# Refining a helical minibinder against thiamine-phosphate pyrophosphorylase

The starting design was a 66-residue minibinder that laid two helices against thiamine-phosphate pyrophosphorylase from Campylobacterota, or possibly one domain of that enzyme. All structures and outcomes here were computed, and none was tested in the laboratory.

Target sequence: MQKYLITSREFYTDTPAIFRNILHEQFARHRPTYALYRDKSNPNYDIQAAHFVEVCNQFETIKSFIHRDAELAKKLEATGVHLTSTQFDEITIAKELGLEVIISTHTHDEVIKAKKLGADAVTYSPVFASPGKGEPKGIKDLKDILNKCEIKVFALGGIVDSEQVKAIEETEAYGFASIRYFY

Starting binder sequence: MKKLSPEEREAQFKELLPKLIDKIKRAAEYLKKAEENKGNPVKAKHALDDYRRVSRLIPQIIAIML

Computed backbone of the complex, before any changes:
Amino acid sequence: MQKYLITSREFYTDTPAIFRNILHEQFARHRPTYALYRDKSNPNYDIQAAHFVEVCNQFETIKSFIHRDAELAKKLEATGVHLTSTQFDEITIAKELGLEVIISTHTHDEVIKAKKLGADAVTYSPVFASPGKGEPKGIKDLKDILNKCEIKVFALGGIVDSEQVKAIEETEAYGFASIRYFY
Amino acid sequence: MKKLSPEEREAQFKELLPKLIDKIKRAAEYLKKAEENKGNPVKAKHALDDYRRVSRLIPQIIAIML
């Protein structure tokens, strides 16, 4: 099962030296194969994203993803872009730039739409309870969408411990994504 | 590892000190959340885990400042 590490300013900071050190430590410890730089309110977002990609490149097995900004992902030579659920109309453009495309989804219909539009993978959230995210989908609902649609699915939302990861693994999802699990 | 000039160290110290204070405040907020949820061990544990996560930053920020 694939591991998708998501950064946050809360735990990784917006200070390049600290960010690089912490990110490298979590990569060495957890060995994810996917990583996402996410810090949209950072006034130095582009500079920090460059640090993120450089650290990813020190690990041969890590695919680097930039949140929302396909042009920045292309400029930095990241593996791809992670689009939000308001960016479905940008999937085709991002693919034309030569990027891998992951998109955030919250319903079965959105997962099916992402596949139809040519996304390489989706995140499906929230699987478990997450603050401010509404009713969790649960494992049964995750199994149902995995049976309905052949696309790479990362389970996301409220994943903080090994028992939750084991439950997701038993669904045969492609992977899972988290901030807190990898920290 | 490349050493900073005295001027660069002073500037880094001035930049990082408020960020250190902010992380200490965030850690205290997570502890307060754990206390507010002491009647719910699952929620209290989640808050303590976030305290641990943020607290890992404190020695790393200090190490760079010194």
């Amino acid at each position: 099962m694939q591991k998708y590490l998501i950064t946050s300013r809360e735990f990784y900071t917006d200070t390049p030296a600290i960010f690089r050190n912490i990110l490298h430590e979590q990569f060495a410890r957890h060995r994810p194969t996917y990583a996402l730089y996410r810090d949209k309110s950072n006034p130095n977002y582009d500079i920090q994203a460059a640090h993120f990609v450089e650290v990813c490149n020190q690990f041969e097995t890590i695919k680097s993803f930039i949140h929302r900004d396909a042009e920045l992902a292309k400029k930095l030579e990241a593996t791809g872009v992670h689009l939000t659920s308001t960016q479905f109309d940008e999937i085709t453009i991002a693919k034309e730039l030569g990027l891998e495309v992951i998109i955030s989804t919250h319903t079965h219909d959105e997962v099916i739409k992402a596949k139809k539009l040519g996304a390489d993978a989706v995140t499906y959230s929230p699987v478990f309870a997450s603050p401010g995210k509404g009713e969790p989908k649960g494992i049964k609902d995750l199994k149902d969408i995995l049976n309905k649609c052949e696309i790479k699915v990362f389970a996301l939302g409220g994943i903080v411990d090994s028992e939750q990861v084991k439950a997701i693994e038993e669904t045969e999802a492609y992977g899972f994504a988290s901030i807190r699990y990898f920290y | 590892m490349k050493k900073l000039s005295p001027e660069e160290r002073e500037a880094q110290f001035k930049e990082l000190l408020p960020k250190l204070i902010d992380k200490i405040k965030r850690a205290a907020e997570y502890l307060k959340k754990a206390e507010e949820n002491k009647g719910n061990p699952v929620k209290a544990k989640h808050a303590l885990d976030d305290y641990r996560r943020v607290s890992r930053l404190i020695p790393q920020i200090i190490a760079i400042m010194l």

The binder's first helix made mostly polar contacts, with Lys19 pairing with target Asp14, and Lys23, Arg26 and Tyr30 gathering around target Glu10. The second helix met target Arg180 and Tyr183 near one end, then ran across a hydrophobic patch formed by target Phe11, Ile18 and Ile22. Each step mutated the working design, meaning the best one so far, and was compared with it.

## The first helix and nearby positions

The first step, Glu29Lys, reversed the charge of a binder residue with no steady target contact. It was predicted to be damaging and was dropped. The variant had no reliable placement on the target, which the contacts do not explain.

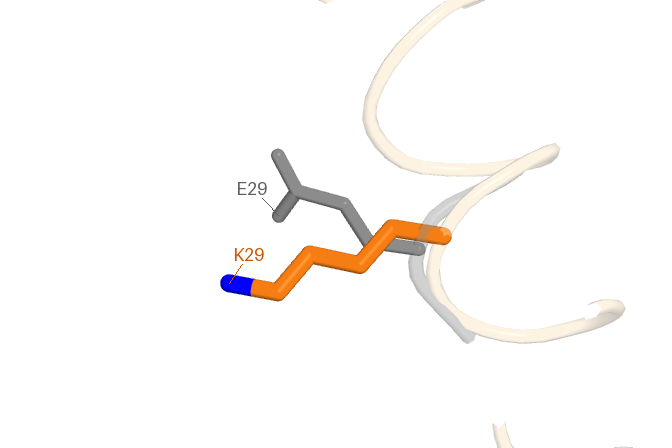
Binder mutation Glu29Lys, with no target residue near enough to draw; close-ups show old side chains in gray, new ones in orange and target residues in blue. Throughout, dashed lines are the polar contacts of just the one model drawn; the description keeps to bonds found in a majority of the models.

Arg26Leu and Val54Ala came next. Binder Arg26 had formed a salt bridge with target Glu10, while Val54 rested against Glu10 and Phe11. The prediction marked the pair as damaging, with no dependable binding pose. Leucine cannot pair with a carboxylate and alanine fills less space than valine, so either could have been responsible.

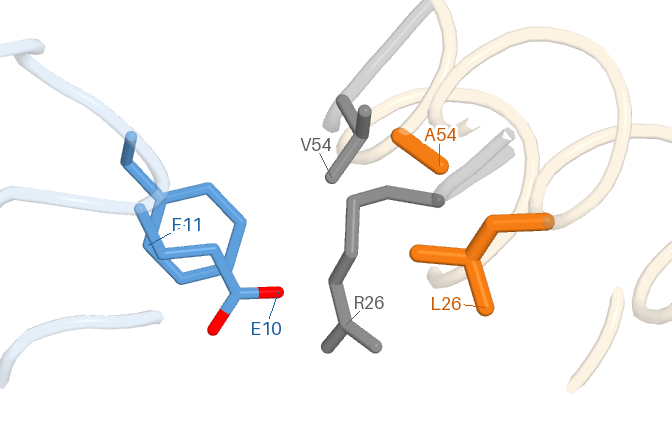
Val54Ala and Arg26Leu beside target Glu10 and Phe11.

Another step joined Leu16Met to Arg52Ile. Binder Leu16 had leaned on target Thr15, and Arg52 only grazed target Tyr183. This combination was predicted to be damaging and left the binder's position uncertain. Such modest contacts offer little explanation.

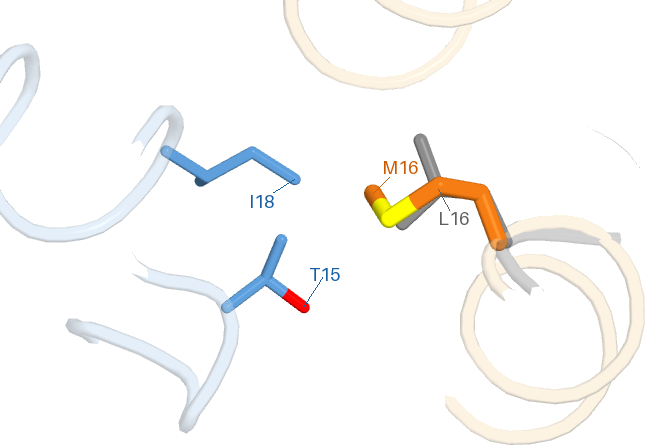
Leu16Met near target Thr15 and Ile18, with the variant overlaid on the working design's pose.

Leu16Met was then combined with Tyr30Arg, altering both the contact with target Thr15 and a tyrosine that hydrogen-bonded to target Glu10. The predicted damage was severe, and no convincing complex emerged. Arginine can pair with glutamate, but may have been a poor substitute for the rigid ring. Methionine was never tried alone, so its share remained unknown.

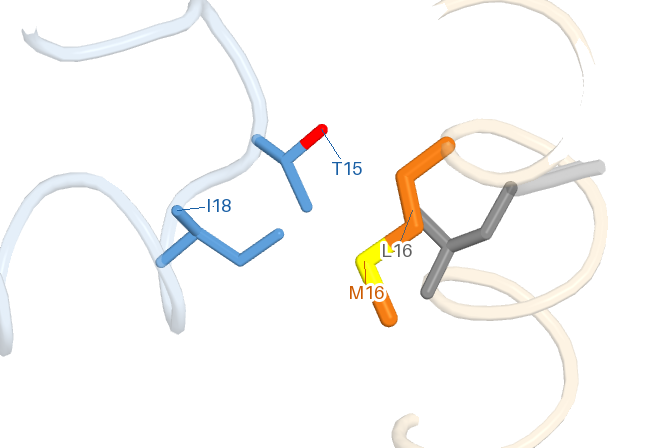
Leu16Met alongside target Thr15 and Ile18.

## Along the second helix

Arg53Leu and Arg56Lys changed neighboring binder arginines. Arg53 had lain against target Phe11, Arg180 and Tyr183 and hydrogen-bonded to the Arg180 backbone, despite the nearby like charge. Arg56 touched Tyr183 and sat close to target Arg29. The step was predicted to be damaging, and the starting design stayed in place. The variant lacked a trustworthy pose, perhaps because leucine could not supply the backbone hydrogen bond, though the lysine may have contributed.

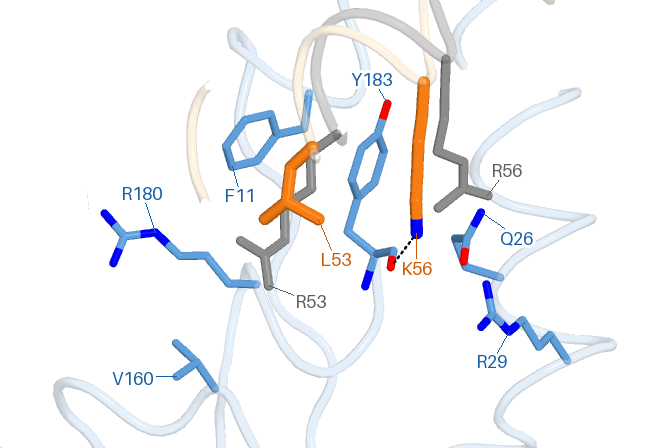
Arg53Leu and Arg56Lys among target Phe11, Gln26, Arg29, Val160, Arg180 and Tyr183.

Farther along came Gln60Leu and Ile61Leu. Binder Gln60 had hydrogen-bonded to target Asn21 and touched Ile22, while Ile61 lay on Ile18. Together the mutations were predicted to be advantageous, and both entered the working design. Leu60 now spanned target Ile18 and Ile22, and Leu61 stayed on Ile18. Binder Leu16 and Lys19 lost their contacts with target Thr15, and Arg56 no longer sat near target Arg29. Better coverage of the hydrophobic patch plausibly outweighed the lost hydrogen bonds, although neither leucine can be credited alone.

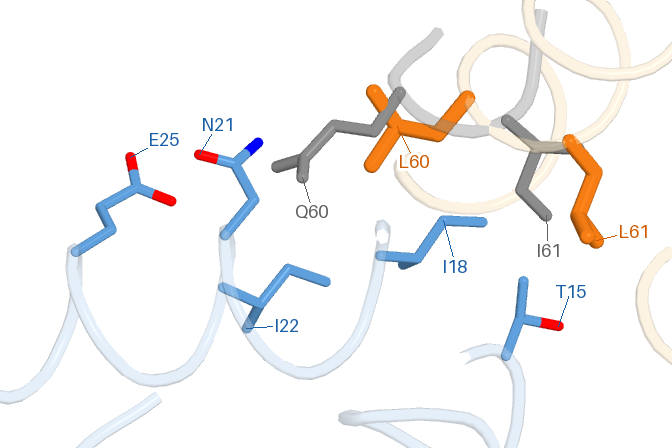
Gln60Leu and Ile61Leu with target Thr15, Ile18, Asn21, Ile22 and Glu25.

## Glu10 and the hydrophobic patch

Arg26Pro and Leu60Met replaced a binder salt bridge to target Glu10 and the leucine on target Ile18 and Ile22. In the prediction this was highly damaging. Met60 kept the leucine's partners, but Pro26 made no steady contact, and binder Lys23 also lost its salt bridge to Glu10. A new hydrogen bond from binder His46 to target Asp161 did not compensate. Weakened pairing with Glu10, possibly worsened by proline distorting the helix, was a likely cause.

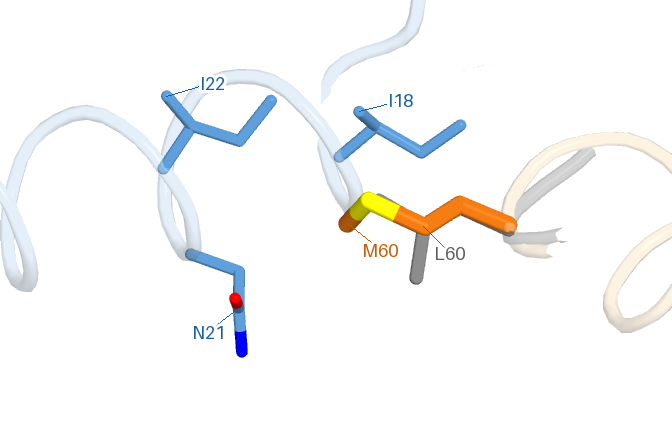
Leu60Met facing target Ile18, Asn21 and Ile22.

Arg56Leu was tried alone. In the working design, binder Arg56 formed a salt bridge with target Glu25 and rested on Tyr183. The mutation was predicted to be damaging and was discarded. Leu56 had no steady partner, although binder Arg53 gained a hydrogen bond to the Tyr183 backbone. The position seemed to need arginine's reach and charge.

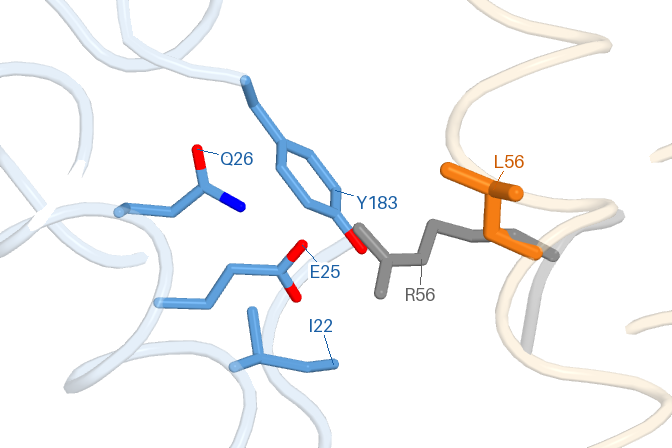
Arg56Leu near target Ile22, Glu25, Gln26 and Tyr183.

The next step paired Leu57Trp with Ile64Leu. Binder Leu57 had nestled against target Phe11 and Thr13, and Ile64 against Ile18. These mutations were predicted to be strongly damaging, with no credible docked arrangement. Tryptophan may have been too bulky for the middle of the interface, though its effect was not isolated.

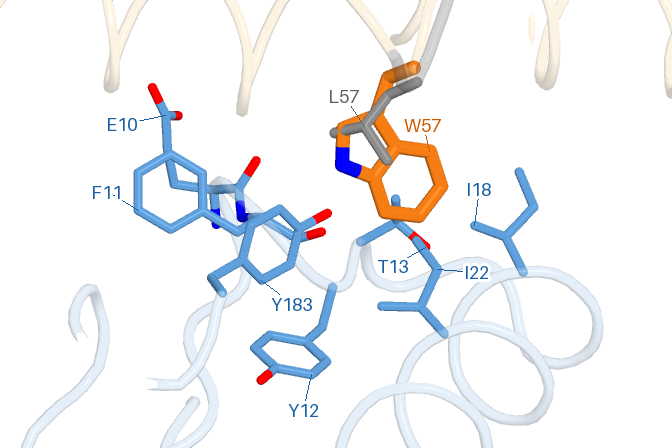
Leu57Trp overlaid on the working design's pose, among target Glu10, Phe11, Tyr12, Thr13, Ile18, Ile22 and Tyr183.

Arg53Gln and Val54Thr altered the binder arginine lying on target Phe11, Arg180 and Tyr183, and the valine on Glu10 and Phe11. Heavy damage was predicted, and the binder could not be placed with confidence. Glutamine is shorter than arginine, and threonine puts a hydroxyl where valine has a methyl, so both may have covered Phe11 less well.

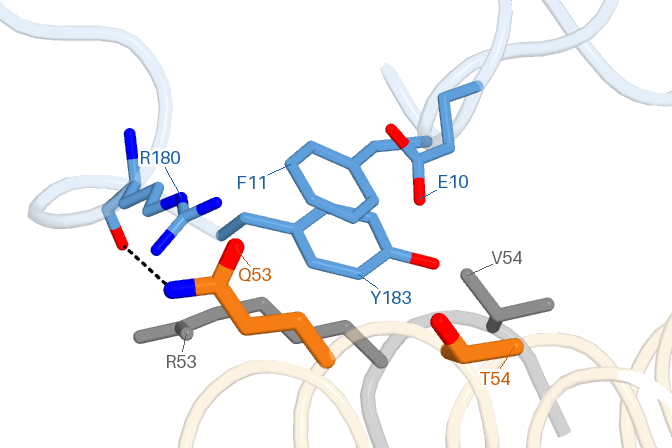
Arg53Gln and Val54Thr next to target Glu10, Phe11, Arg180 and Tyr183.

Lys23Leu accompanied Ile64Val. Binder Lys23 had held target Glu10 through a salt bridge and a backbone hydrogen bond, while Ile64 touched Ile18. The pair was predicted to be tolerated, making no real difference, and was not carried forward. Leu23 made no steady contact, and Val64 stayed on Ile18. This suggested that the lysine was dispensable, unless the two effects canceled.

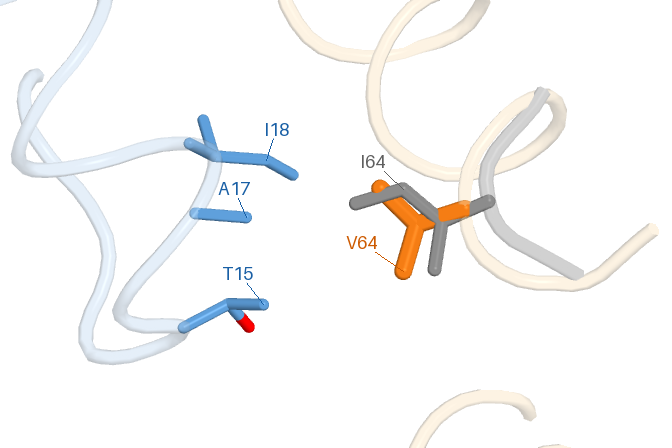
Ile64Val beside target Thr15, Ala17 and Ile18.

Leu57Pro and Ile64Glu then revisited the binder residues on target Phe11 and Thr13 and on Ile18, respectively. The prediction found them advantageous, and the working design took both. Pro57 sat against target Thr13 and Ile22, while Glu64 still touched Ile18, presumably through its carbon chain. Binder Arg52 and Arg53 gained hydrogen bonds to the target Tyr183 backbone, and Arg56 gained one to Gln26. Lys23 lost its salt bridge, and Val54 left Phe11. Proline usually disrupts helices, but here it may have let the helix settle closer to Tyr183. The glutamate's contribution could not be separated.

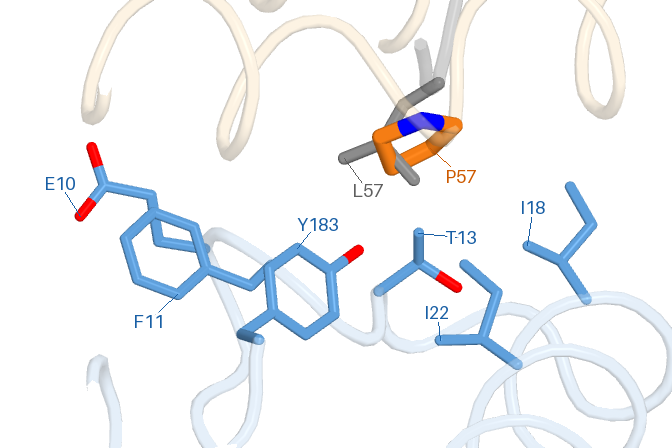
Leu57Pro surrounded by target Glu10, Phe11, Thr13, Ile18, Ile22 and Tyr183.

## Contacts with the target's backbone and loops

Arg53Glu reversed the charge of the binder residue that lay on target Phe11, Arg180 and Tyr183 and bonded to the backbone of the latter two. It was predicted to be severely damaging, with no reliable pose. An acid beside Arg180 might look attractive, but glutamate cannot donate those hydrogen bonds and offers less packing surface. The same shortfall in reach could apply to the leucine and glutamine tried earlier.

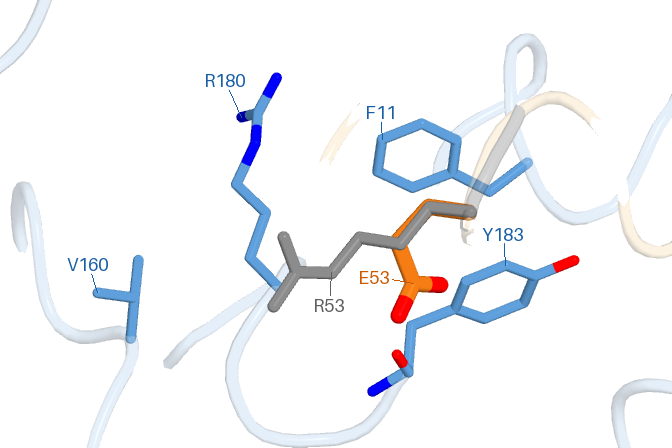
Arg53Glu overlaid on the working design's pose, near target Phe11, Val160, Arg180 and Tyr183.

Lys23Gln changed a binder residue whose remaining contact was a hydrogen bond to the target Glu10 backbone. This single mutation was predicted to be advantageous and joined the working design. Gln23 kept the bond, while binder Leu16 returned to target Thr15 and Val54 to Phe11. With the salt bridge already gone, a neutral donor may have done the job without the cost of an unpaired charge.

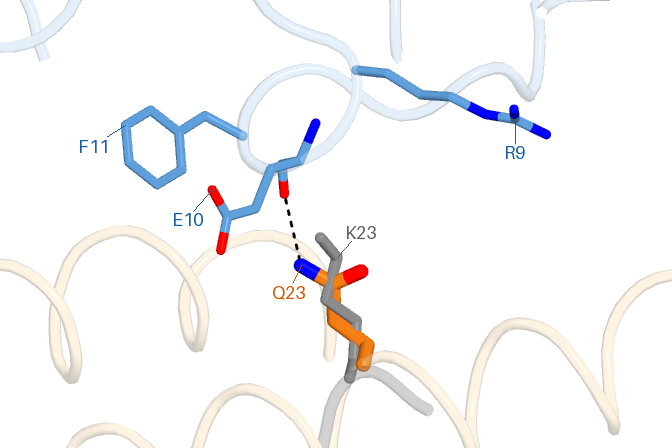
Lys23Gln beside target Arg9, Glu10 and Phe11.

Lys19Arg and Leu61Val altered the binder's salt bridge to target Asp14 and one of its contacts with Ile18. The step was predicted to be very damaging and was rejected. Arg19 kept the salt bridge and added a hydrogen bond to target Thr15, and Val61 still touched Ile18, but binder Arg53 lost its bond to the Tyr183 backbone. The smaller valine may have loosened the fit, though these contacts hardly explain so large a loss.

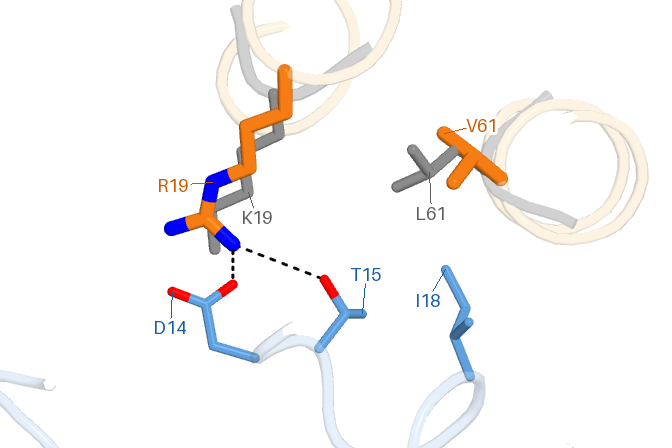
Lys19Arg and Leu61Val with target Asp14, Thr15 and Ile18.

## The resulting interface

The best design carried Lys23Gln, Leu57Pro, Gln60Leu, Ile61Leu and Ile64Glu. It was predicted to be far better than the start, with a confidently modelled interface.

Final binder sequence: MKKLSPEEREAQFKELLPKLIDQIKRAAEYLKKAEENKGNPVKAKHALDDYRRVSRPIPLLIAEML

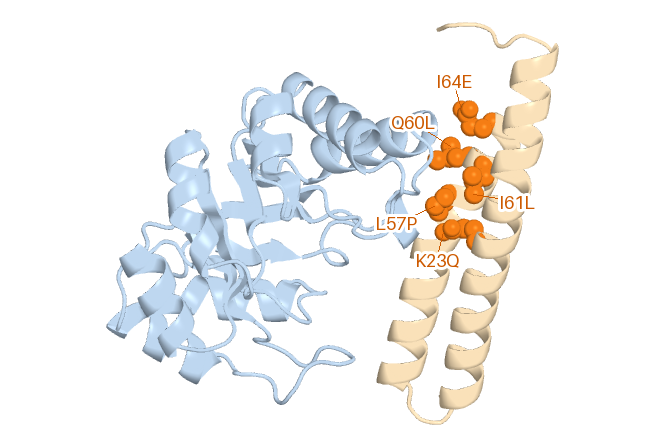
The whole final complex, with the target pale blue, the binder pale orange and side chains that differ from the start as orange spheres.

For this target, the predictions favored long arginines at binder positions 53 and 56, the first lying across target Phe11, Arg180 and Tyr183 and bonding to the backbone, the second reaching Glu25 and Gln26. On the hydrophobic patch they favored leucines at binder positions 60 and 61, valine at 54 and compact proline at 57, adopted together with glutamate at the apparently permissive position 64. Target Glu10 was best served by binder Arg26, Tyr30 and a neutral hydrogen-bond donor at 23. Binder Lys19 and Asp50 kept their salt bridges to target Asp14 and Arg180, though neither was tested alone.

The predictions argued most directly against an acid at binder position 53, leucine at 56 and lysine at 29. With less certainty, because the mutations came in pairs, they also discouraged replacing Arg26 or Tyr30, adding bulk at 57, and shrinking the side chains at 54 or 61.